# Fitting an antibody to the helices of an LprI domain

The target is the lysozyme inhibitor LprI N-terminal domain-containing protein of Kingella denitrificans. Its largely helical site mixes oily side chains with acids, bases and amides, so a binder must cover the nonpolar patches without leaving polar groups buried and unpaired.

Target sequence: MKKYFISMMLLPALAMADGGELARCEQTFRDNMDIMAFPMYCTQNPTTPAQDAALQRHLEALNRCEAFAKRLPQTQYNQMMARLDAYVKPAALKVRALSDRPQEFQQYCTEQLGKAARLLQKY

Starting antibody Fv: VH: EVQLVESGGGLVQPGGSLRLSCAASGFDIDFYFMSWVRQAPGKGLEWVANIGLAAGKKYYLDSLKGRFTISRDNAKNSLYLQMNSLRAEDTAVYYCARDPQFLFLSKNPWGQGTLVTVSS VL: DIQMTQSPSSLSASVGDRVTITCRASQGILLFLAWYQQKPGKAPKLLLYAASNLQSGVPSRFSGSGSGTDFTLTISSLQPEDFATYYCQQYLTYPYTFGQGTKVEIK

Here is the predicted structure of the unmutated complex.
């Protein structure tokens, strides 16, 4: 769904479905892919106890954004899900392609775990 | 629709072997971590094993390590559990499921289960 | 391993009652907590994940709360179809572990 359509919608339902919250929540869902899902290809425990406070805040943000996503018109929800799928699918295919190349896989994992740690710092 | 169907259960003698299968539809198994969970008759749920996406990432309940092997065949969109040296305490309904870490914004049904009975 | 302890082990309640089931983790699990419903002879059904997120298709009378070590499942107005055993599960780390279950019987 185009972001401009969400902004235009705001005249009648302005406070409920603003384009800023859609953008923030879609980013929060993407962050979860980079913080939890993608690092799990490398390790079962992608975060450390030192990160627990930030991880808690991230999970709380995800819960709020899930509530927001449930209130989206079906068309906008489907478009957001399609964009998230397009974000996830190339990453998953890359990891599958690296599974028999251990040096490249290890480099991917070092980079991805570092990205997850940096993203958690913003929470 | 996401669906998981287990098969391969049956009656087997102690010390025997059995291979369980889980056929997935509605999603590509090669993008998810997959799990086996069991439930002995009249008992609670017990996590058995998990397999990740990357080669060799497999996790087992400690007491089952060495006897059970989880595997996947991405071309057949299927998950397997090879059970060797079976004991009476392995008698249970065995379920397959996607790893809960992937529950966000998605459905996560369990299969109907397949019964394994280990008895003389 | 993280131990999950449910309370009570069983309860009886009338249709319309508010039912509360608690789950305690032996160490902090943040929000990595799921609730399942299991009816006799059936596979478990996911009700809630991330402590409070209601799975699609689950009635709104089910709700969850808590974080860290102490979690609660609430059924705001018990219905006849809610007769079942309820399980909590932590999924922070392997082995994933379940509570022992709470059997809810309808009077």

All structures and binding changes here come from computer prediction, with none measured in the lab. Numbering is sequential along each chain. H: and L: mark the antibody's heavy and light chains, and residues without a prefix belong to the target. Each mutant is compared with the parent, the best design up to that point.

## The light-chain edge and the heavy-chain loops

Problem: L:L30 lies against D52 and L55, while L:L92 grazes N45. With L to M at position L:30 and L to N at position L:92, should the mutant bind worse than the parent?

Solution: Yes, it is predicted to bind worse. L:M30 keeps D52 but loses L55, L:N92 only brushes Q44 and N45, and H:F104 leaves L62 and E66. Reduced nonpolar contact may be the cost.

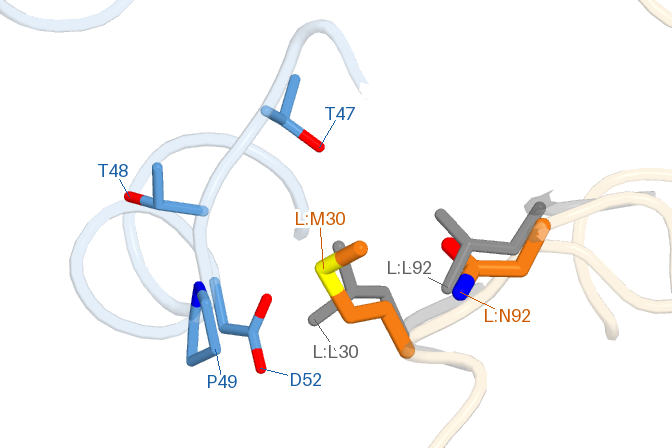
L to M at L:30 and L to N at L:92 near T47, P49 and D52, with old side chains gray (overlaid on the new pose), new ones orange and target residues blue. Throughout, dashed lines are the polar contacts of just the one model drawn; some don't hold up in repeat predictions, and the text doesn't count them.

Problem: H:Y59 rests on Q44, and framework residue L:Y49 hydrogen-bonds to E66. Do Y to G at position H:59 and Y to W at position L:49 improve complementarity?

Solution: No, predicted binding worsens. Glycine leaves Q44 almost uncovered, and tryptophan meets E66 without the hydrogen bond. Either loss could matter.

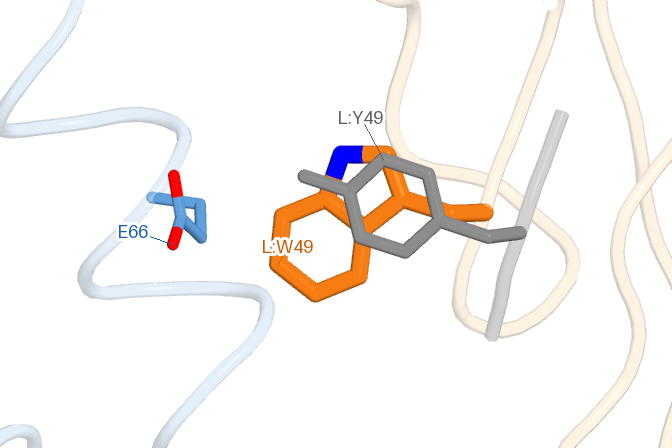
Y to W at L:49, beside E66.

Problem: H:A54 in CDR-H2 just reaches Y41, and L:Q55 has no lasting target contact. Do A to L at position H:54 and Q to E at position L:55 tighten or loosen the modelled complex?

Solution: They tighten it, and this mutant becomes the parent. H:L54 reaches Y41, V95 and R96, and CDR-H3 gains contacts with N32, M33 and L59. L:E55 stays unengaged, so leucine filling nonpolar space is the likelier cause.

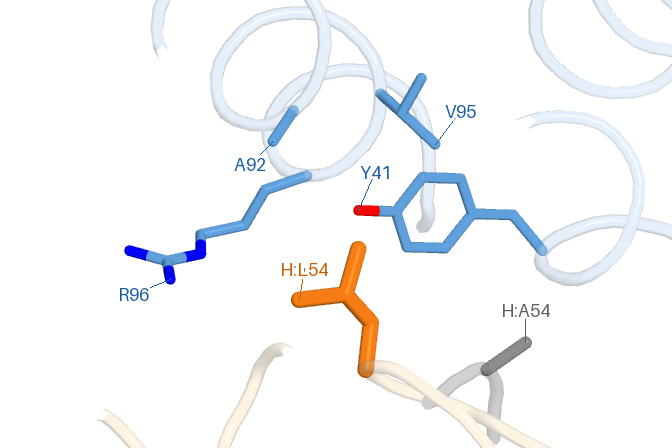
A to L at H:54 among Y41, A92, V95 and R96.

Problem: H:F31 covers A92 and R96, while H:L54 meets Y41, V95 and R96. Should F to L at position H:31 with L to A at position H:54 weaken binding?

Solution: Yes, the prediction is worse. The pose shifts, H:L31 moves to K89, H:A54 only skims S99, and a salt bridge from H:D28 to R96 disappears. Shrinking both side chains probably removes support here.

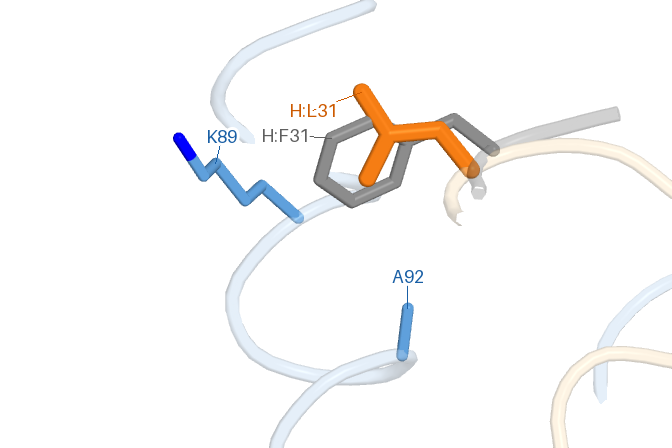
F to L at H:31, near K89 and A92.

Problem: H:L103 contacts M33, and L:Y49 bonds to E66. Do L to Y at position H:103 and Y to H at position L:49 improve the fit?

Solution: No, computed binding worsens. Histidine preserves the E66 bond, but H:Y103 gives up M33 to graze L59, L62 and E66, while H:F104 loses L59 and L62. The tyrosine may disturb its neighbour's packing.

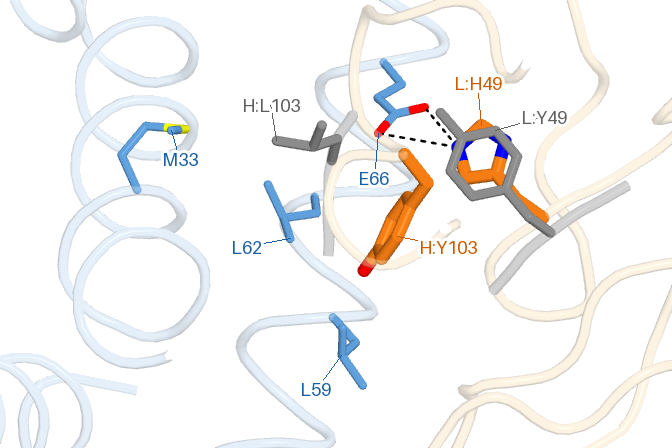
L to Y at H:103 and Y to H at L:49, with M33, L59, L62 and E66.

Problem: L:S52 hydrogen-bonds to N63, and L:Y94 both bonds to and leans on Q44. Do S to Y at position L:52 and Y to T at position L:94 tighten or loosen the modelled complex?

Solution: They loosen it. L:Y52 keeps the N63 bond and adds packing, whereas L:T94 touches Q44 without bonding. Threonine's shorter reach is a plausible cause.

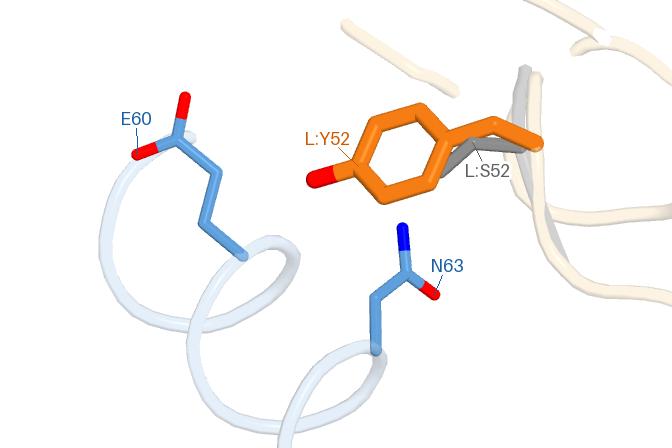
S to Y at L:52, beside E60 and N63.

## Around M40 and the helix from D52 to E66

Problem: H:F33 sits against M40 and Q44, and L:L31 against L59 and E60. Should F to Y at position H:33 with L to F at position L:31 bind worse than the parent?

Solution: Yes, far worse in the prediction, which finds no reliable arrangement for the complex. Both side chains grow, so crowding is possible, but there are no dependable contacts to confirm it.

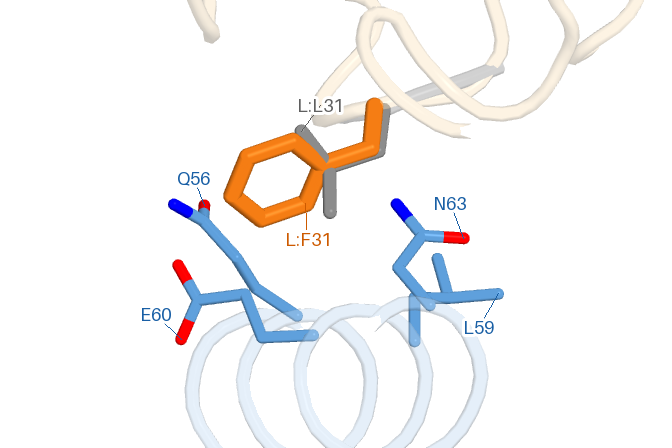
L to F at L:31, overlaid on the parent's pose near Q56, L59, E60 and N63.

Problem: H:F33 contacts M40 and Q44, while L:L92 in CDR-L3 hardly reaches N45. Do F to M at position H:33 and L to R at position L:92 improve complementarity?

Solution: Yes, predicted binding improves, and both mutations enter the parent. H:M33 retains M40, while L:R92 forms a salt bridge with D52 and a hydrogen bond with T47. Pairing the acid with a long, positive side chain probably helps, though methionine may contribute.

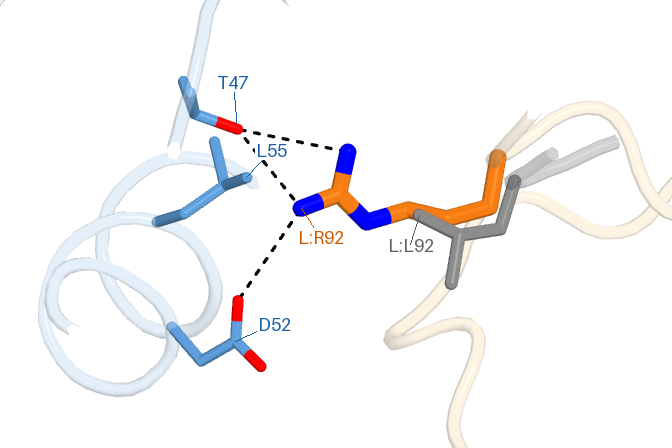
L to R at L:92, with T47, D52 and L55.

Problem: H:D28 now has no persistent partner, and L:L31 spans L59 and E60. Do D to W at position H:28 and L to V at position L:31 tighten or loosen the modelled complex?

Solution: They loosen it greatly. H:W28 finds no partner, and the shorter L:V31 loses E60. Hydrogen bonds from L:A50 to N63 and L:R92 to T47 also vanish, suggesting a less well seated light chain.

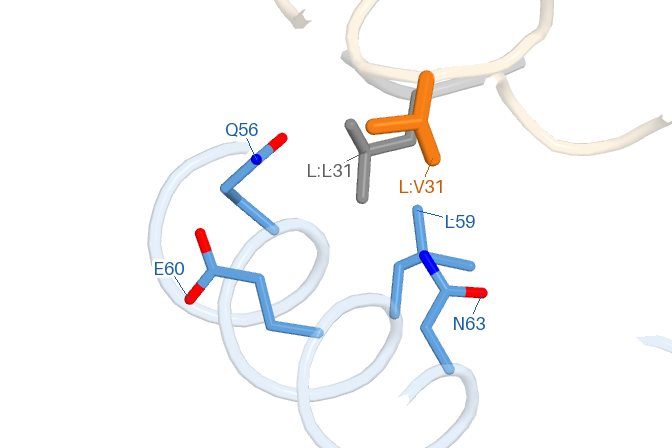
L to V at L:31, near Q56, L59, E60 and N63.

Problem: L:L31 touches L59 and E60, and L:Y49 bonds to E66. Should L to M at position L:31 with Y to L at position L:49 weaken binding?

Solution: Yes, it is expected to be weaker. L:M31 keeps both contacts and adds Q56, but L:L49 cannot bond to E66, and L:N53 switches from N63 to K70. The disrupted polar network may be responsible.

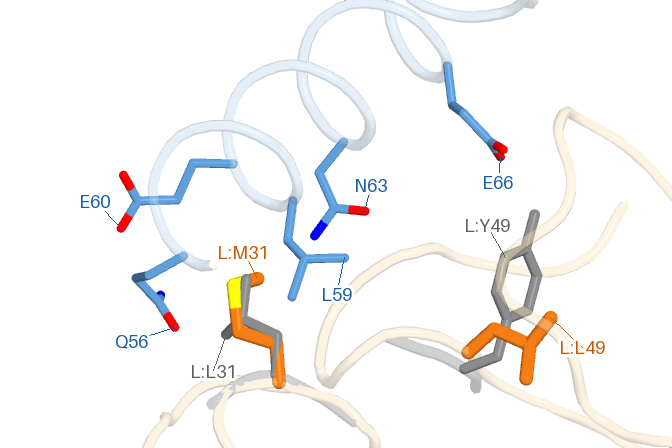
L to M at L:31 and Y to L at L:49, along Q56, L59, E60, N63 and E66.

Problem: H:F31 rests on K89 and A92, while L:N53 lies against N63 and E66, hydrogen-bonding to N63. Do F to Y at position H:31 and N to P at position L:53 improve the fit?

Solution: No, predicted binding is about the same, and the parent stays. Both replacements keep their packing partners. Proline loses the N63 bond, which may be dispensable.

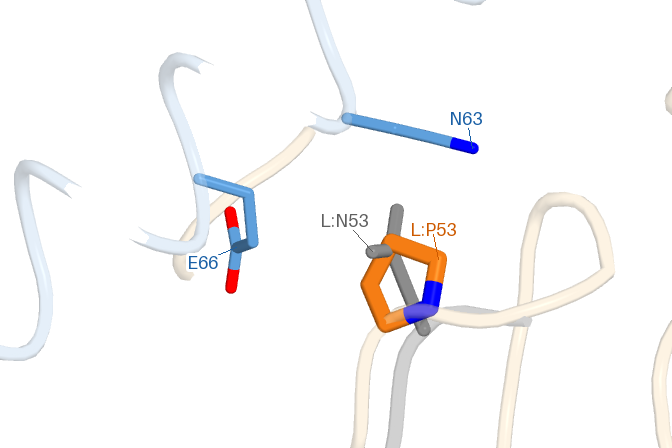
N to P at L:53, beside N63 and E66.

## CDR-H3 and the loops around it

Problem: H:L53 contacts Y41, and H:Q101 contacts M36. Do L to I at position H:53 and Q to G at position H:101 tighten or loosen the modelled complex?

Solution: Neither, so the parent stays. Isoleucine still meets Y41, glycine loses M36, and H:F104 gains N63. The glutamine seems to contribute little.

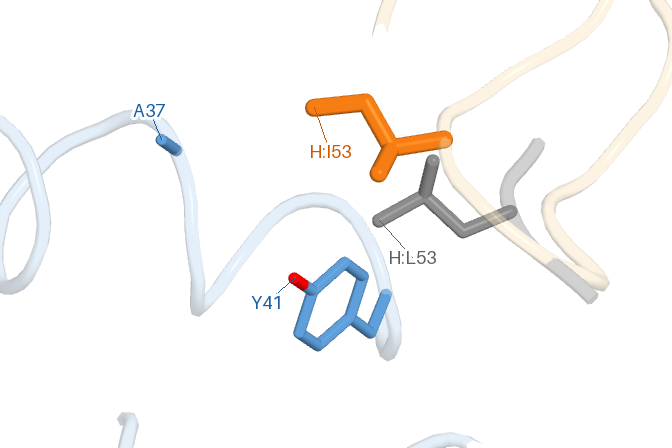
L to I at H:53, near A37 and Y41.

Problem: H:Q101 touches M36, and H:F104 touches F29 and L62. Should Q to L at position H:101 with F to H at position H:104 bind worse than the parent?

Solution: No, the prediction is about level, and neither mutation is kept. H:L101 adds M40, while H:H104 retains L62 but loses F29. The gain and loss may cancel.

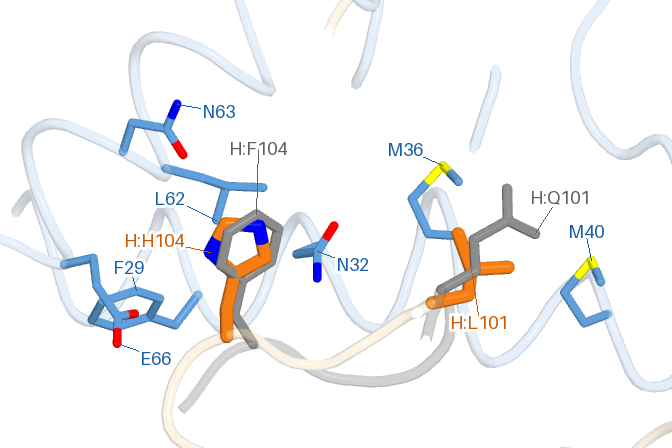
Q to L at H:101 and F to H at H:104, with F29, M36, M40 and L62.

Problem: H:D28 is unengaged, and L:L30 fits against D52, L55 and L59. Do D to E at position H:28 and L to F at position L:30 improve complementarity?

Solution: No, computed binding is much worse. H:E28 remains unengaged, and L:F30 trades L59 for Q56. L:L31 loses E60, and L:F32 loses L55 and L59, suggesting that the new ring pushes CDR-L1 off the helix.

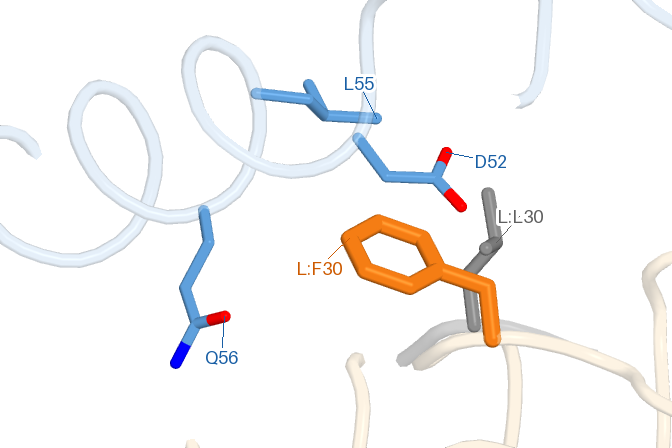
L to F at L:30, against D52, L55 and Q56.

Problem: The backbone of L:A50 hydrogen-bonds to N63, as does L:N53, which also touches E66. Do A to L at position L:50 and N to A at position L:53 tighten or loosen the modelled complex?

Solution: Neither, and the parent stands. L:L50 keeps the backbone bond and adds L62, while L:A53 only brushes N63. Extra packing may offset the loss, or the asparagine may simply matter little.

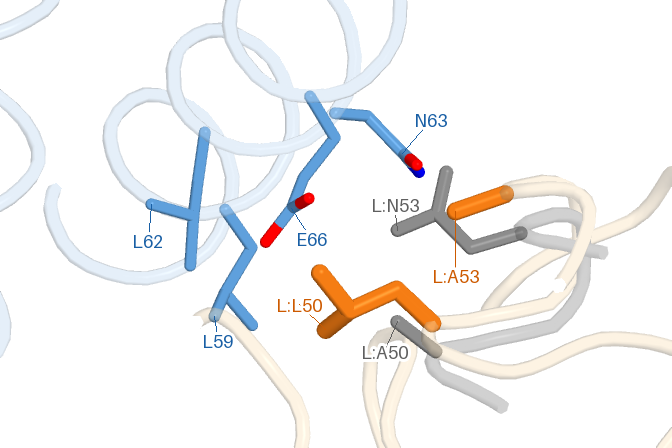
A to L at L:50 and N to A at L:53, near L59, L62, N63 and E66.

Problem: Neither H:K57 nor H:N108 has a consistent target contact in the parent. Should K to N at position H:57 with N to H at position H:108 weaken binding?

Solution: No, it is predicted to bind better and becomes the parent. H:N57 only grazes M40 and Y41, and H:H108 stays unengaged, so their own contacts do not explain it. The effect may be indirect: H:L54 gains S99 and F105, and H:F104 regains L59, although L:R92 loses its T47 bond.

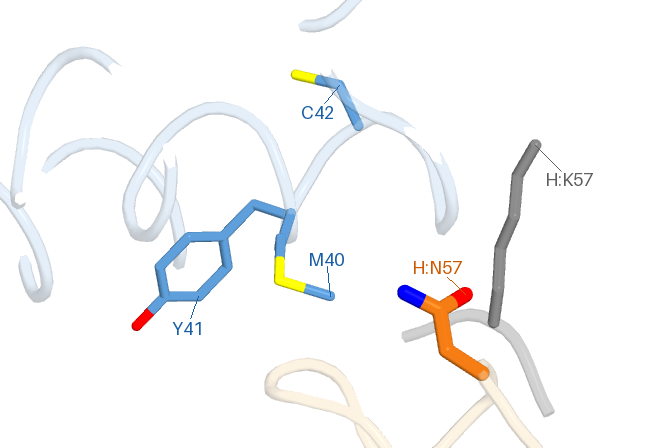
K to N at H:57, near M40, Y41 and C42.

Problem: H:F102 covers M33, M36, A37 and M40, with its backbone bonded to N32. H:F104 meets F29, L59 and L62. Do F to W at position H:102 and F to L at position H:104 improve the fit?

Solution: No, predicted binding worsens. H:W102 retains only A37, and H:L104 exchanges its partners for M81. The phenylalanines probably match these nonpolar patches better in shape.

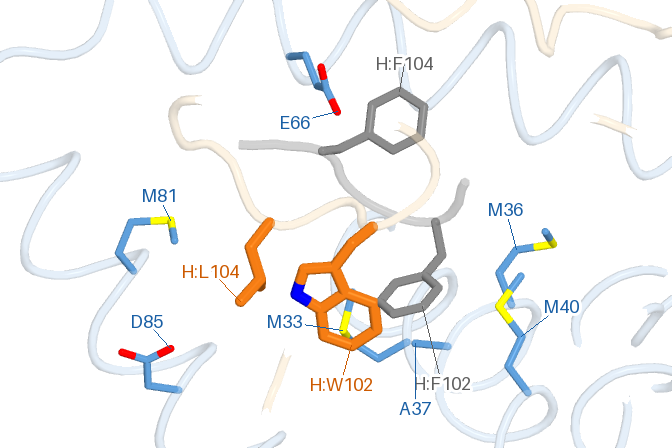
F to W at H:102 and F to L at H:104, with M33, M36, A37, M40 and M81.

## What this target wants

The best design carries H:M33, H:L54, H:N57, H:H108, L:E55 and L:R92. It is predicted to bind far better than the start, with a confidently modelled interface.

Final sequence: VH: EVQLVESGGGLVQPGGSLRLSCAASGFDIDFYMMSWVRQAPGKGLEWVANIGLLAGNKYYLDSLKGRFTISRDNAKNSLYLQMNSLRAEDTAVYYCARDPQFLFLSKHPWGQGTLVTVSS VL: DIQMTQSPSSLSASVGDRVTITCRASQGILLFLAWYQQKPGKAPKLLLYAASNLESGVPSRFSGSGSGTDFTLTISSLQPEDFATYYCQQYRTYPYTFGQGTKVEIK

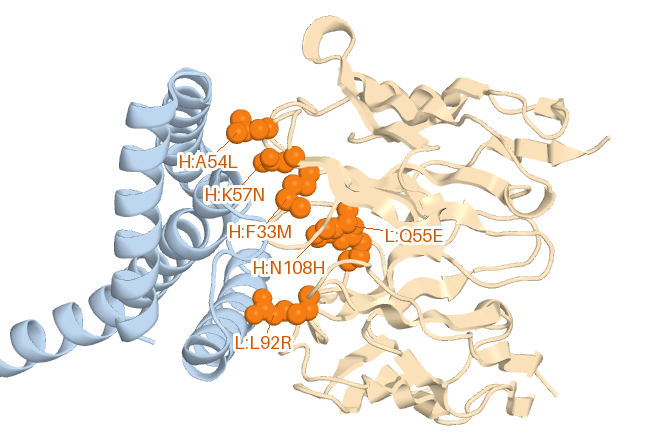
The whole final complex, with the target pale blue, the binder pale orange and side chains that differ from the start as orange spheres.

Because mutations come in pairs, preferences at single positions remain inferences. The predictions favor a closely fitted nonpolar core: H:F102 over the methionine-rich helix, H:F104 and H:L105 against F29, and H:M33 on M40. They also favor leucine at H:54 beside Y41, an aromatic ring at H:31 over A92, and L:L30, L:L31 and L:F32 along L55 and L59.

Around that core, they favor matched polar partners: L:R92 for D52, H:D30 for R96, L:Y49 for E66, and L:S52 and the L:A50 backbone for N63, with tyrosines H:Y59 and L:Y94 against Q44. H:101 and L:53 appear tolerant of change. The predictions argue against replacing the CDR-L1 leucines, especially with rings, enlarging H:102 or H:103, or giving up L:Y49.